Designing a minibinder against glycine cleavage system H protein

An exposed strand poses a mixed chemical problem: its backbone offers hydrogen bonds, while its side chains place oily rings right beside charged groups. Such a strand runs through this site on the glycine cleavage system H protein from Chloropicon, and its partner here is a 66-residue minibinder. Every structure is a prediction, and every verdict on binding is inferred from those models, with nothing measured.

Target sequence: MRSKVFTRAQEVLRRVGTRGGEERRVVFTMGVTERGLEDIGEVKAVTFPGKGAEREKGEVVAEVHWEGVVDSSADEMYHSLFRYEGNGLRKLRAPFACTVLELNSKLAANPNGPEILDAEREEGGGWIVQLEARERDLEGALKEGDVLSEEAYEEAKEAEDQLGRQGDAGRLQY

Starting binder: EEYEEFFQYADEDGNIYIVDKDGNIYDPKYGPLYPPPPLEDLIPVTEDNADDYDYDFKHIRILRIR

The predicted pose of the binder on its target:
């Protein structure tokens, strides 16, 4: 069983528990991948819709407030740097219907701390929000390709990098 | 201070581009494009419609290319 899976929007999901009942439910955490953090500047705050909020697929489950320089180092090996400065909200969206359980309390005190930066690592508090959903919805998302295994995620990242180096024709994905 | 205004645009596939006031088109990750898509084929993205593209709208103040 794989404990770490990925959305197509550079988010990592980790199963942290199950709950019984008429239908099995999964409790999981959600964070932003290293690749996803490259698309934003310095994290200034994290907010969420509140404990117990019910979300449909695509609805916001957390927002990362950022500002400053966004430095896409993807072109460093070709001696070209592209970067911009600004601010925004990086939204984390429900990958399927779910209930919002908790915001990681460590982010309130230190929003740009290791909990943001360590989302893909094995252990520790590398997560933003904790969610609960039907296990069948997570399994269905994996089957449909809406959520990726780690292997599929790594393949998708490599494919994106190749398309970016091939010019416009290759930028129709992701 | 003085800031150049920057715009975000989408193509029919939902890809996002940054466009400066002179009409130059950039990939937000890889920068200048050769050839760039024609601007007339792109649709402006605003904070109000960005969700239609599954995109987090950015307030861009400064654009730099090395």
């Amino acid at each position: 069983m794989r404990s770490k899976v990925f959305t197509r929007a550079q988010e990592v999901l980790r199963r942290v528990g199950t709950r019984g009942g008429e239908e099995r439910r999964v409790v999981f955490t959600m964070g932003v991948t290293e690749r996803g953090l490259e698309d934003i500047g310095e994290v200034k705050a994290v907010t969420f819709p509140g404990k117990g909020a019910e979300r449909e697929k695509g609805e916001v489950v957390a927002e990362v407030h950022w500002e400053g320089v966004v430095d896409s180092s993807a072109d460093e090996m070709y001696h070209s740097l592209f970067r911009y400065e600004g601010n925004g909200l990086r939204k984390l969206r429900a990958p399927f219907a779910c209930t919002v359980l908790e915001l990681n309390s460590k982010l309130a005190a230190n929003p740009n701390g290791p909990e943001i930066l360590d989302a893909e690592r094995e252990e520790g508090g590398g997560w933003i929000v904790q969610l609960e959903a039907r296990e069948r919805d997570l399994e269905g998302a994996l089957k449909e390709g809406d959520v990726l295994s780690e292997e599929a995620y790594e393949e998708a990242k490599e494919a994106e990098d190749q398309l970016g180096r091939q010019g416009d024709a290759g930028r129709l994905q992701y | 201070e003085e800031y150049e205004e920057f715009f975000q645009y989408a193509d029919e596939d939902g890809n996002i581009y940054i466009v400066d006031k002179d009409g130059n088109i950039y990939d937000p990750k890889y920068g200048p494009l050769y050839p760039p898509p024609p601007l007339e084929d792109l649709i402006p993205v605003t904070e109000d419609n960005a969700d239609d593209y599954d995109y987090d709208f950015k307030h861009i103040r400064i654009l730099r290319i090395r």

In the starting model, the binder's fourth strand pairs with the target from Leu81 to Asn87. Each round makes one or more swaps in the parent sequence, meaning the best design so far, and is judged against it.

Problem 1. Ile18, in the binder's second strand, rests against target Tyr84. What happens with valine in place of Ile18?

Solution. The variant is predicted to bind worse, so isoleucine stays. Val18 makes no lasting contact with the target, probably because it is a carbon shorter and cannot reach the ring.

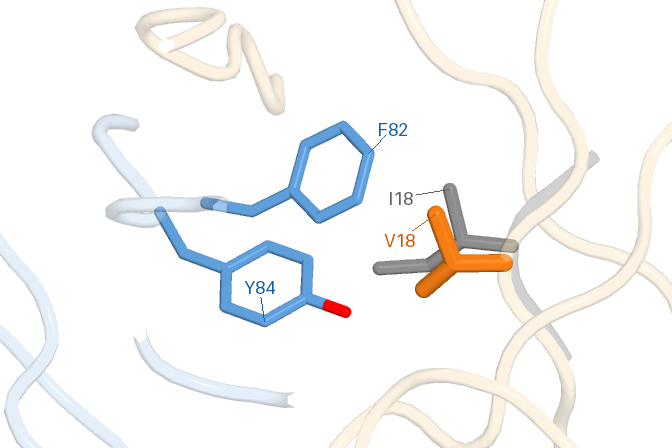
Valine (orange) in place of binder Ile18 (gray), with target Phe82 and Tyr84 in blue. The close-ups each come from a single predicted structure, whose polar contacts are dashed; the description keeps to bonds found in a majority of the models.

Problem 2. Arg64, in the binder's fourth strand, shares backbone hydrogen bonding with target Arg83. What does tyrosine in place of Arg64 do?

Solution. The predicted effect is positive, and Tyr64 enters the parent sequence. It keeps the backbone pairing, lies against target Arg83 and Tyr84, and hydrogen-bonds to Glu85. The added contacts may help, as may removing a positive charge near Arg83.

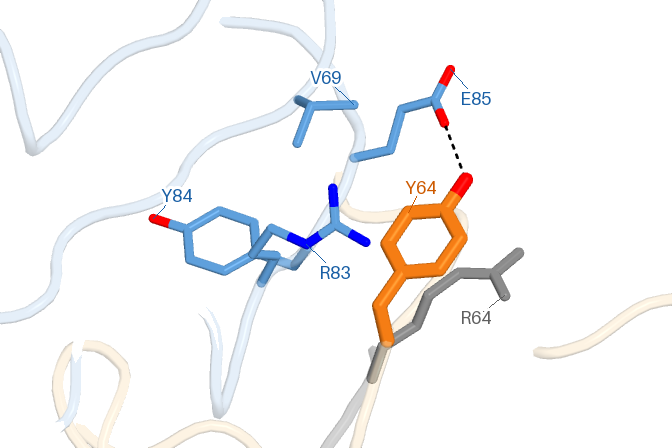
Tyrosine in place of binder Arg64, with target Val69, Arg83, Tyr84 and Glu85.

Problem 3. In the binder's loops, Lys29 touches target Ser72, Pro32 grazes Phe82, and Lys58 lies against Trp66 and Tyr84. What follows from arginine in place of Lys29, phenylalanine in place of Pro32 and isoleucine in place of Lys58?

Solution. This design is predicted to bind far worse and is dropped. It has no reliable modelled position on the target, so contacts cannot explain the loss, and no single swap can be blamed.

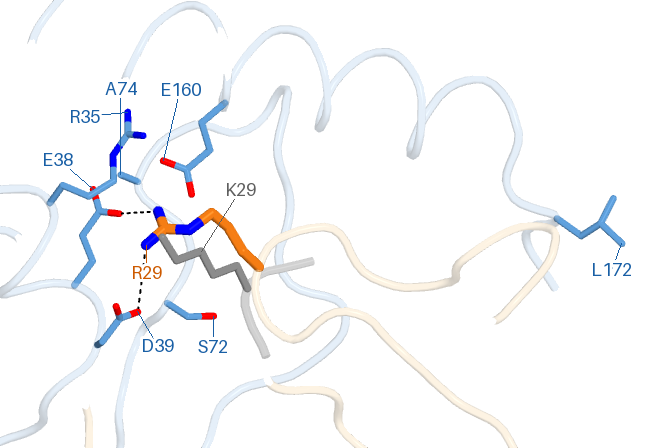
Arginine in place of binder Lys29, with target residues including Arg35, Asp39 and Ser72.

Problem 4. Binder loop residue Leu33 has no regular partner. In the fourth strand, Ile65 touches target Phe82, while Arg66 contacts Leu81 and pairs with its backbone. What about isoleucine in place of Leu33, proline in place of Ile65 and glutamine in place of Arg66?

Solution. The predicted effect is strongly negative, and none is kept. Ile33 only brushes target Arg171, Pro65 only brushes Leu81, and Gln66 lets go. Binder Leu63 gains contacts with target Val69 and Arg83, but binder Ile62 loses its backbone pairing with Glu85. Proline, which lacks an amide hydrogen, may disrupt the strand, though it is not tested alone.

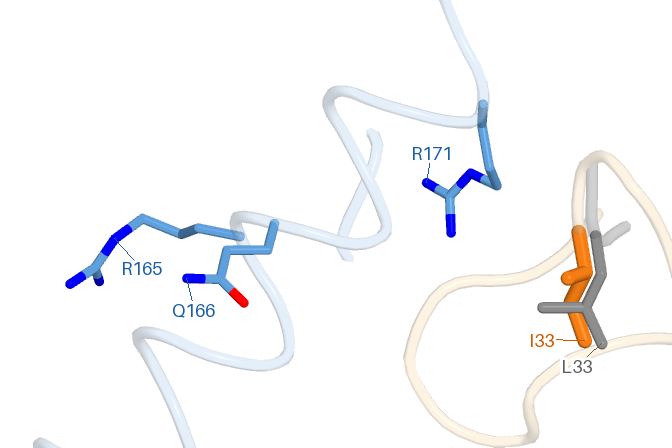
Isoleucine in place of binder Leu33, with target Arg165, Gln166 and Arg171.

Problem 5. Asp51, in the binder's helix, forms salt bridges with target Lys91 and Arg93. How does arginine in place of Asp51 fare?

Solution. It is predicted to bind better and is carried forward. Arg51 hydrogen-bonds to the backbone of target Gly58 and lies against Gly58 and Arg93, while binder Tyr30 loses touch with Gly164. Arginines can stack despite their like charges, but the contacts do not clearly explain why this beats the salt bridges.

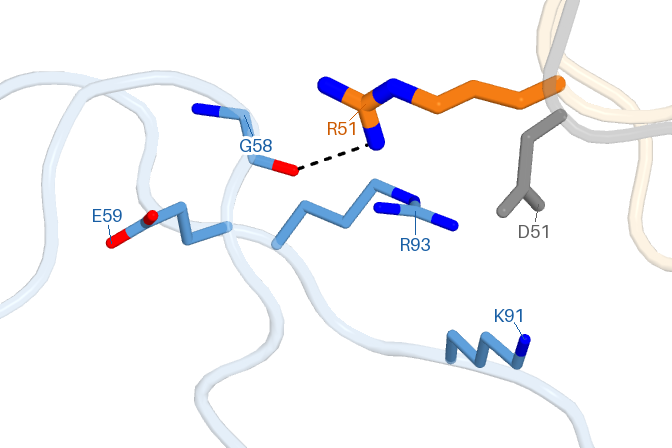
Arginine in place of binder Asp51, with target Gly58, Glu59, Lys91 and Arg93.

Problem 6. Binder Ile18 now touches both Phe82 and Tyr84 of the target. What is the effect of proline in place of Ile18?

Solution. Predicted binding is far worse, and the parent sequence stands. No trustworthy arrangement of the complex emerges. Proline probably both removes isoleucine's reach and distorts the second strand.

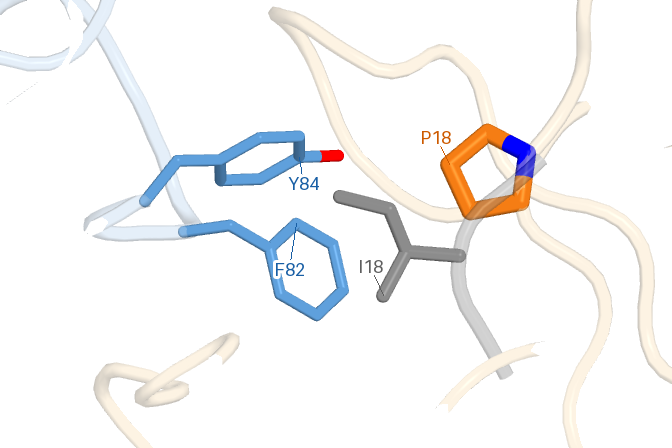
Proline in place of binder Ile18, with target Phe82 and Tyr84.

Problem 7. Along the binder's fourth strand, Ile62 touches target Glu85 and pairs with its backbone, Leu63 touches Phe82, and Arg66 pairs with Leu81. What comes of glycine in place of Ile62, isoleucine in place of Leu63 and tyrosine in place of Arg66?

Solution. Together they have a positive predicted effect, and all three are kept. The backbone pairing survives, Ile63 still meets target Phe82, and Tyr66 lies against Leu81 and Arg83. Gly62 gives up packing against target Glu85, which binder Arg61 takes up. The new ring or the extra room for Arg61 could be responsible, but this round cannot separate the swaps.

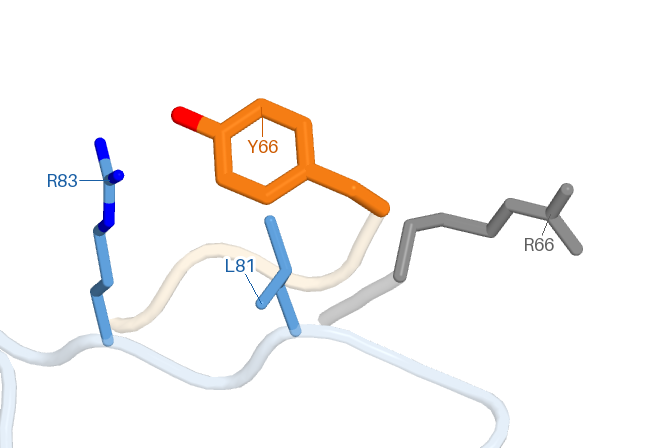
Tyrosine in place of binder Arg66, with target Leu81 and Arg83.

Problem 8. Pro28, in a binder loop, hydrogen-bonds through its backbone to target Ser72. What does valine in place of Pro28 do?

Solution. The variant is predicted to bind worse and is set aside. Val28 keeps that bond and reaches target Tyr84, and other contacts appear, but binder Lys29 slips off Ser72. Proline's rigidity may matter more than the added packing.

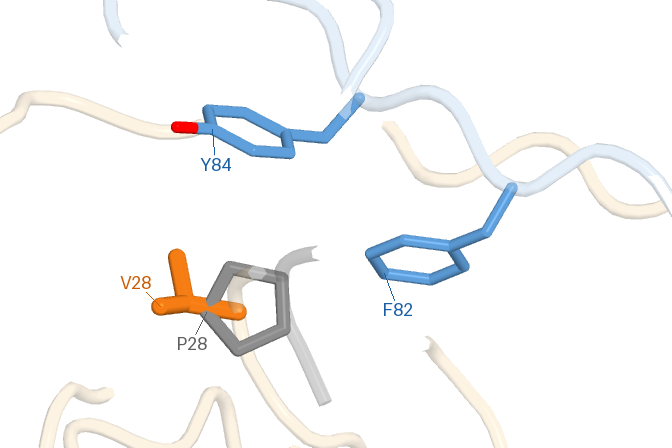
Valine in place of binder Pro28, with target Phe82 and Tyr84.

Problem 9. In the current parent sequence, Ile18 contacts target Phe82 and Tyr84. How does valine in place of Ile18 fare in this setting?

Solution. The predicted effect is again negative, and Ile18 remains. Valine holds neither ring, and binder Lys58 loses its hydrogen bond to the backbone of target Asp39. The repeat supports the idea that reach matters here.

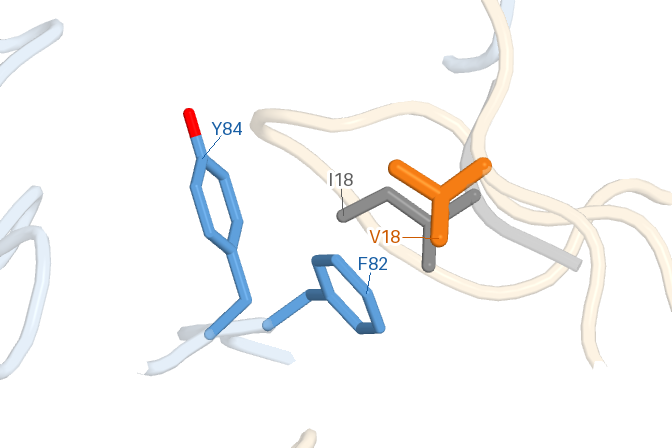
Valine in place of binder Ile18, beside target Phe82 and Tyr84.

Problem 10. Binder loop residue Asp56 sits against target Arg90 and Lys91 and hydrogen-bonds to the Lys91 backbone. What happens with asparagine in place of Asp56?

Solution. It is predicted to bind far worse, so aspartate stays. The binder can no longer be placed with confidence. Since asparagine is similar in size but neutral, negative charge seems important beside these basic residues.

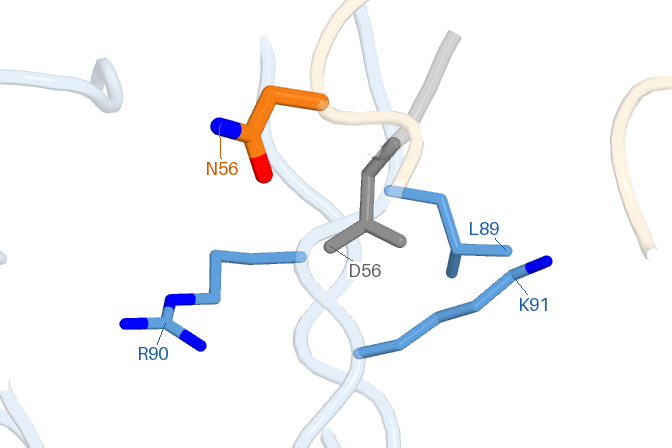
Asparagine in place of binder Asp56, with target Leu89, Arg90 and Lys91.

Problem 11. Ile60, in the binder's fourth strand, presses on target Tyr84. What about methionine in place of Ile60?

Solution. The swap has a large negative predicted effect and is discarded. Met60 still touches Tyr84, and contacts with target Asn87 and Leu89 appear elsewhere. However, binder Lys58 loses its hydrogen bonds to Asp39 and Tyr84, and Lys29 leaves Ser72. Stiff, branched isoleucine may organize its neighbors in a way flexible methionine cannot.

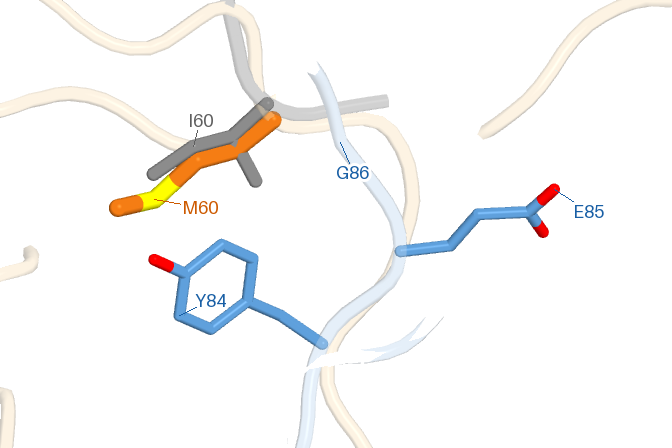
Methionine in place of binder Ile60, with target Tyr84, Glu85 and Gly86.

Problem 12. Binder Asp56 contacts target Arg90 and Lys91, bonding to the latter's backbone. What follows from glutamate in place of Asp56?

Solution. This design is predicted to bind worse and is not kept. Glu56 still touches Lys91 and forms a salt bridge with target Arg93, but loses Arg90 and the backbone bond. Charge alone appears insufficient: the shorter aspartate probably positions it better.

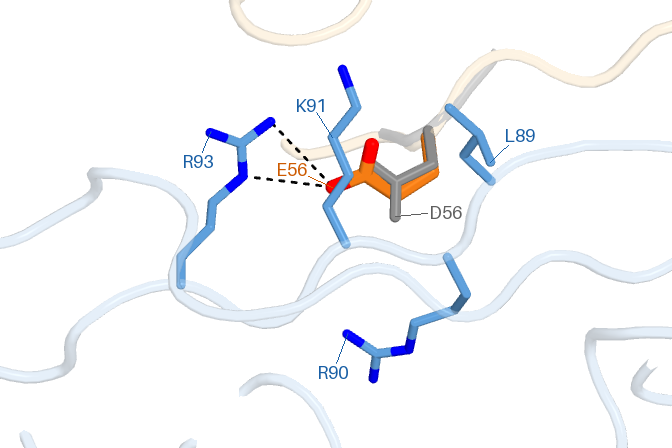
Glutamate in place of binder Asp56, with target Leu89, Arg90, Lys91 and Arg93.

Problem 13. Arg61, in the binder's fourth strand, lies along target Glu85 and Gly86. It has backbone pairing and a salt bridge with Glu85, and hydrogen-bonds to the Gly86 backbone. What does asparagine in place of Arg61 do?

Solution. Predicted binding is much worse, so Arg61 stays. Asn61 still pairs with and touches Glu85, but the salt bridge and Gly86 contacts vanish, and the binder shifts on the target. Arginine's length and charge likely help fix the alignment.

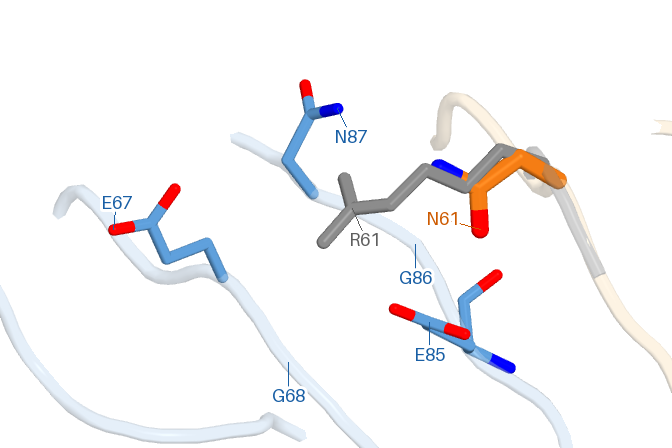
Asparagine in place of binder Arg61, with target residues including Glu85, Gly86 and Asn87.

Problem 14. Ile63, in the same binder strand, rests on target Phe82. How does tyrosine in place of Ile63 fare?

Solution. The predicted effect is strongly negative, leaving the parent sequence unchanged. Tyr63 touches both Phe82 and Tyr84 of the target, so the contacts do not explain the loss. Crowding by the larger ring is one possibility.

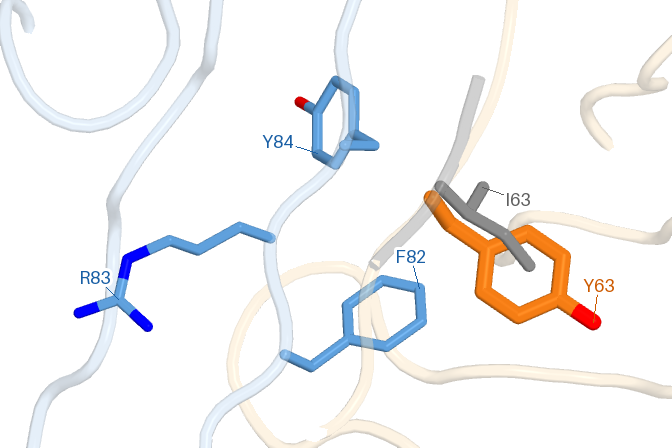
Tyrosine in place of binder Ile63, with target Phe82, Arg83 and Tyr84.

Problem 15. Binder Ile60 touches target Tyr84, Tyr64 pairs with and lies against Arg83 while bonding to Glu85, and Ile65 touches Phe82. What comes of alanine in place of Ile60, lysine in place of Tyr64 and leucine in place of Ile65?

Solution. The combination is predicted to bind far worse and is dropped. The model finds no dependable placement. Alanine may leave a gap at target Tyr84, and lysine may repel Arg83, but no swap is isolated.

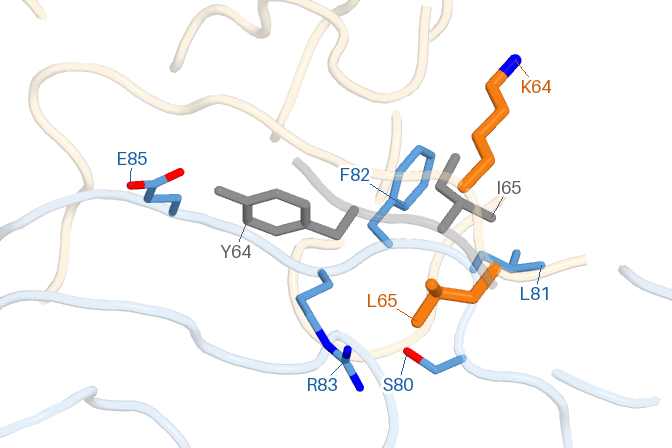
Leucine in place of binder Ile65 and lysine in place of Tyr64, with target residues including Phe82, Arg83 and Glu85.

Problem 16. Tyr30, in a binder loop, only skims target Ser80, Phe82 and Gly164. What happens with arginine in place of Tyr30?

Solution. The predicted effect is roughly neutral, and the parent sequence keeps Tyr30. Arg30 meets target Tyr78 and forms a salt bridge with Asp168. The cost of taking those charges out of water may cancel the gain.

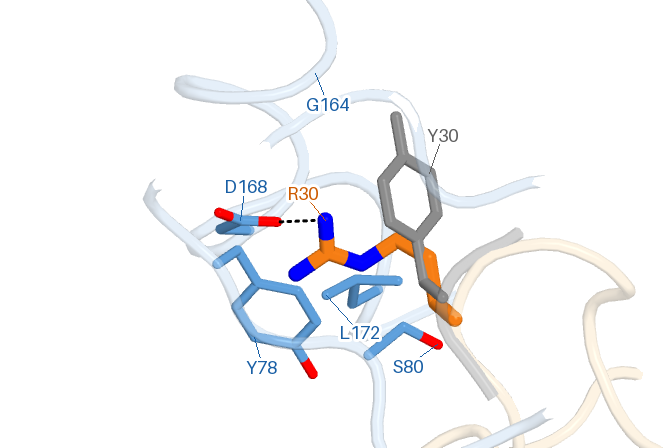
Arginine in place of binder Tyr30, with target residues including Tyr78, Ser80, Gly164 and Asp168.

Problem 17. Binder Pro28 bonds through its backbone to target Ser72. What is the effect of tryptophan in place of Pro28?

Solution. The variant is predicted to bind far worse, so proline stays. Trp28 loses that bond and lies against target Asp39. Binder Lys29 gains a salt bridge to Asp39 and trades packing for a backbone bond to Ser72, while Ile18 loses Phe82 and Lys58 loses Asp39. As with valine, the loop probably misses proline's constraint, and the bulk may disturb it further.

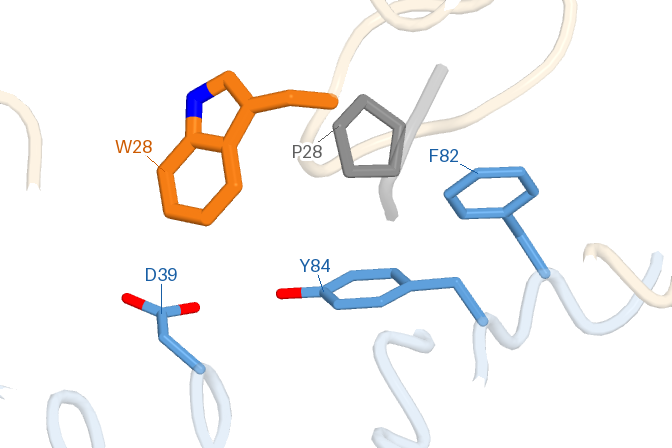
Tryptophan in place of binder Pro28, with target Asp39, Phe82 and Tyr84.

The best design carries Arg51, Gly62, Ile63, Tyr64 and Tyr66, from rounds 2, 5 and 7. It is predicted to bind far better than the start, with a confidently modelled interface.

Final binder: EEYEEFFQYADEDGNIYIVDKDGNIYDPKYGPLYPPPPLEDLIPVTEDNARDYDYDFKHIRGIYIY

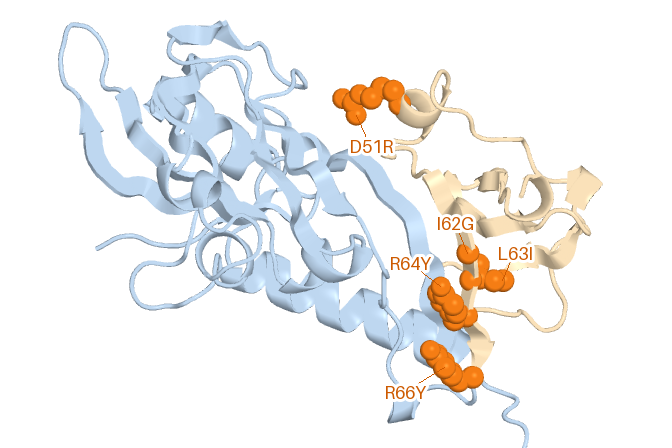
The final complex, with the target pale blue, the binder pale orange and side chains that differ from the start as orange spheres.

The predictions favor a binder strand paired with target Leu81 to Asn87, with branched aliphatic side chains against Phe82 and Tyr84. Isoleucine fills that role at binder positions 18, 60, 63 and 65, alongside Tyr26. They favor tyrosine at 64, beside target Arg83, while Gly62, Ile63 and Tyr66 are supported only as a set. Around this core, they prefer arginine at 61 for target Glu85, a short acid at 56 for Arg90 and Lys91, proline at 28, and arginine over aspartate at 51.

The predictions argue against proline in the binder's strands, a shorter side chain at 18, methionine at 60, tyrosine at 63, and neutral asparagine at 56 or 61. They also warn against judging a swap by its new contacts, since several variants gain some and are still predicted to bind worse.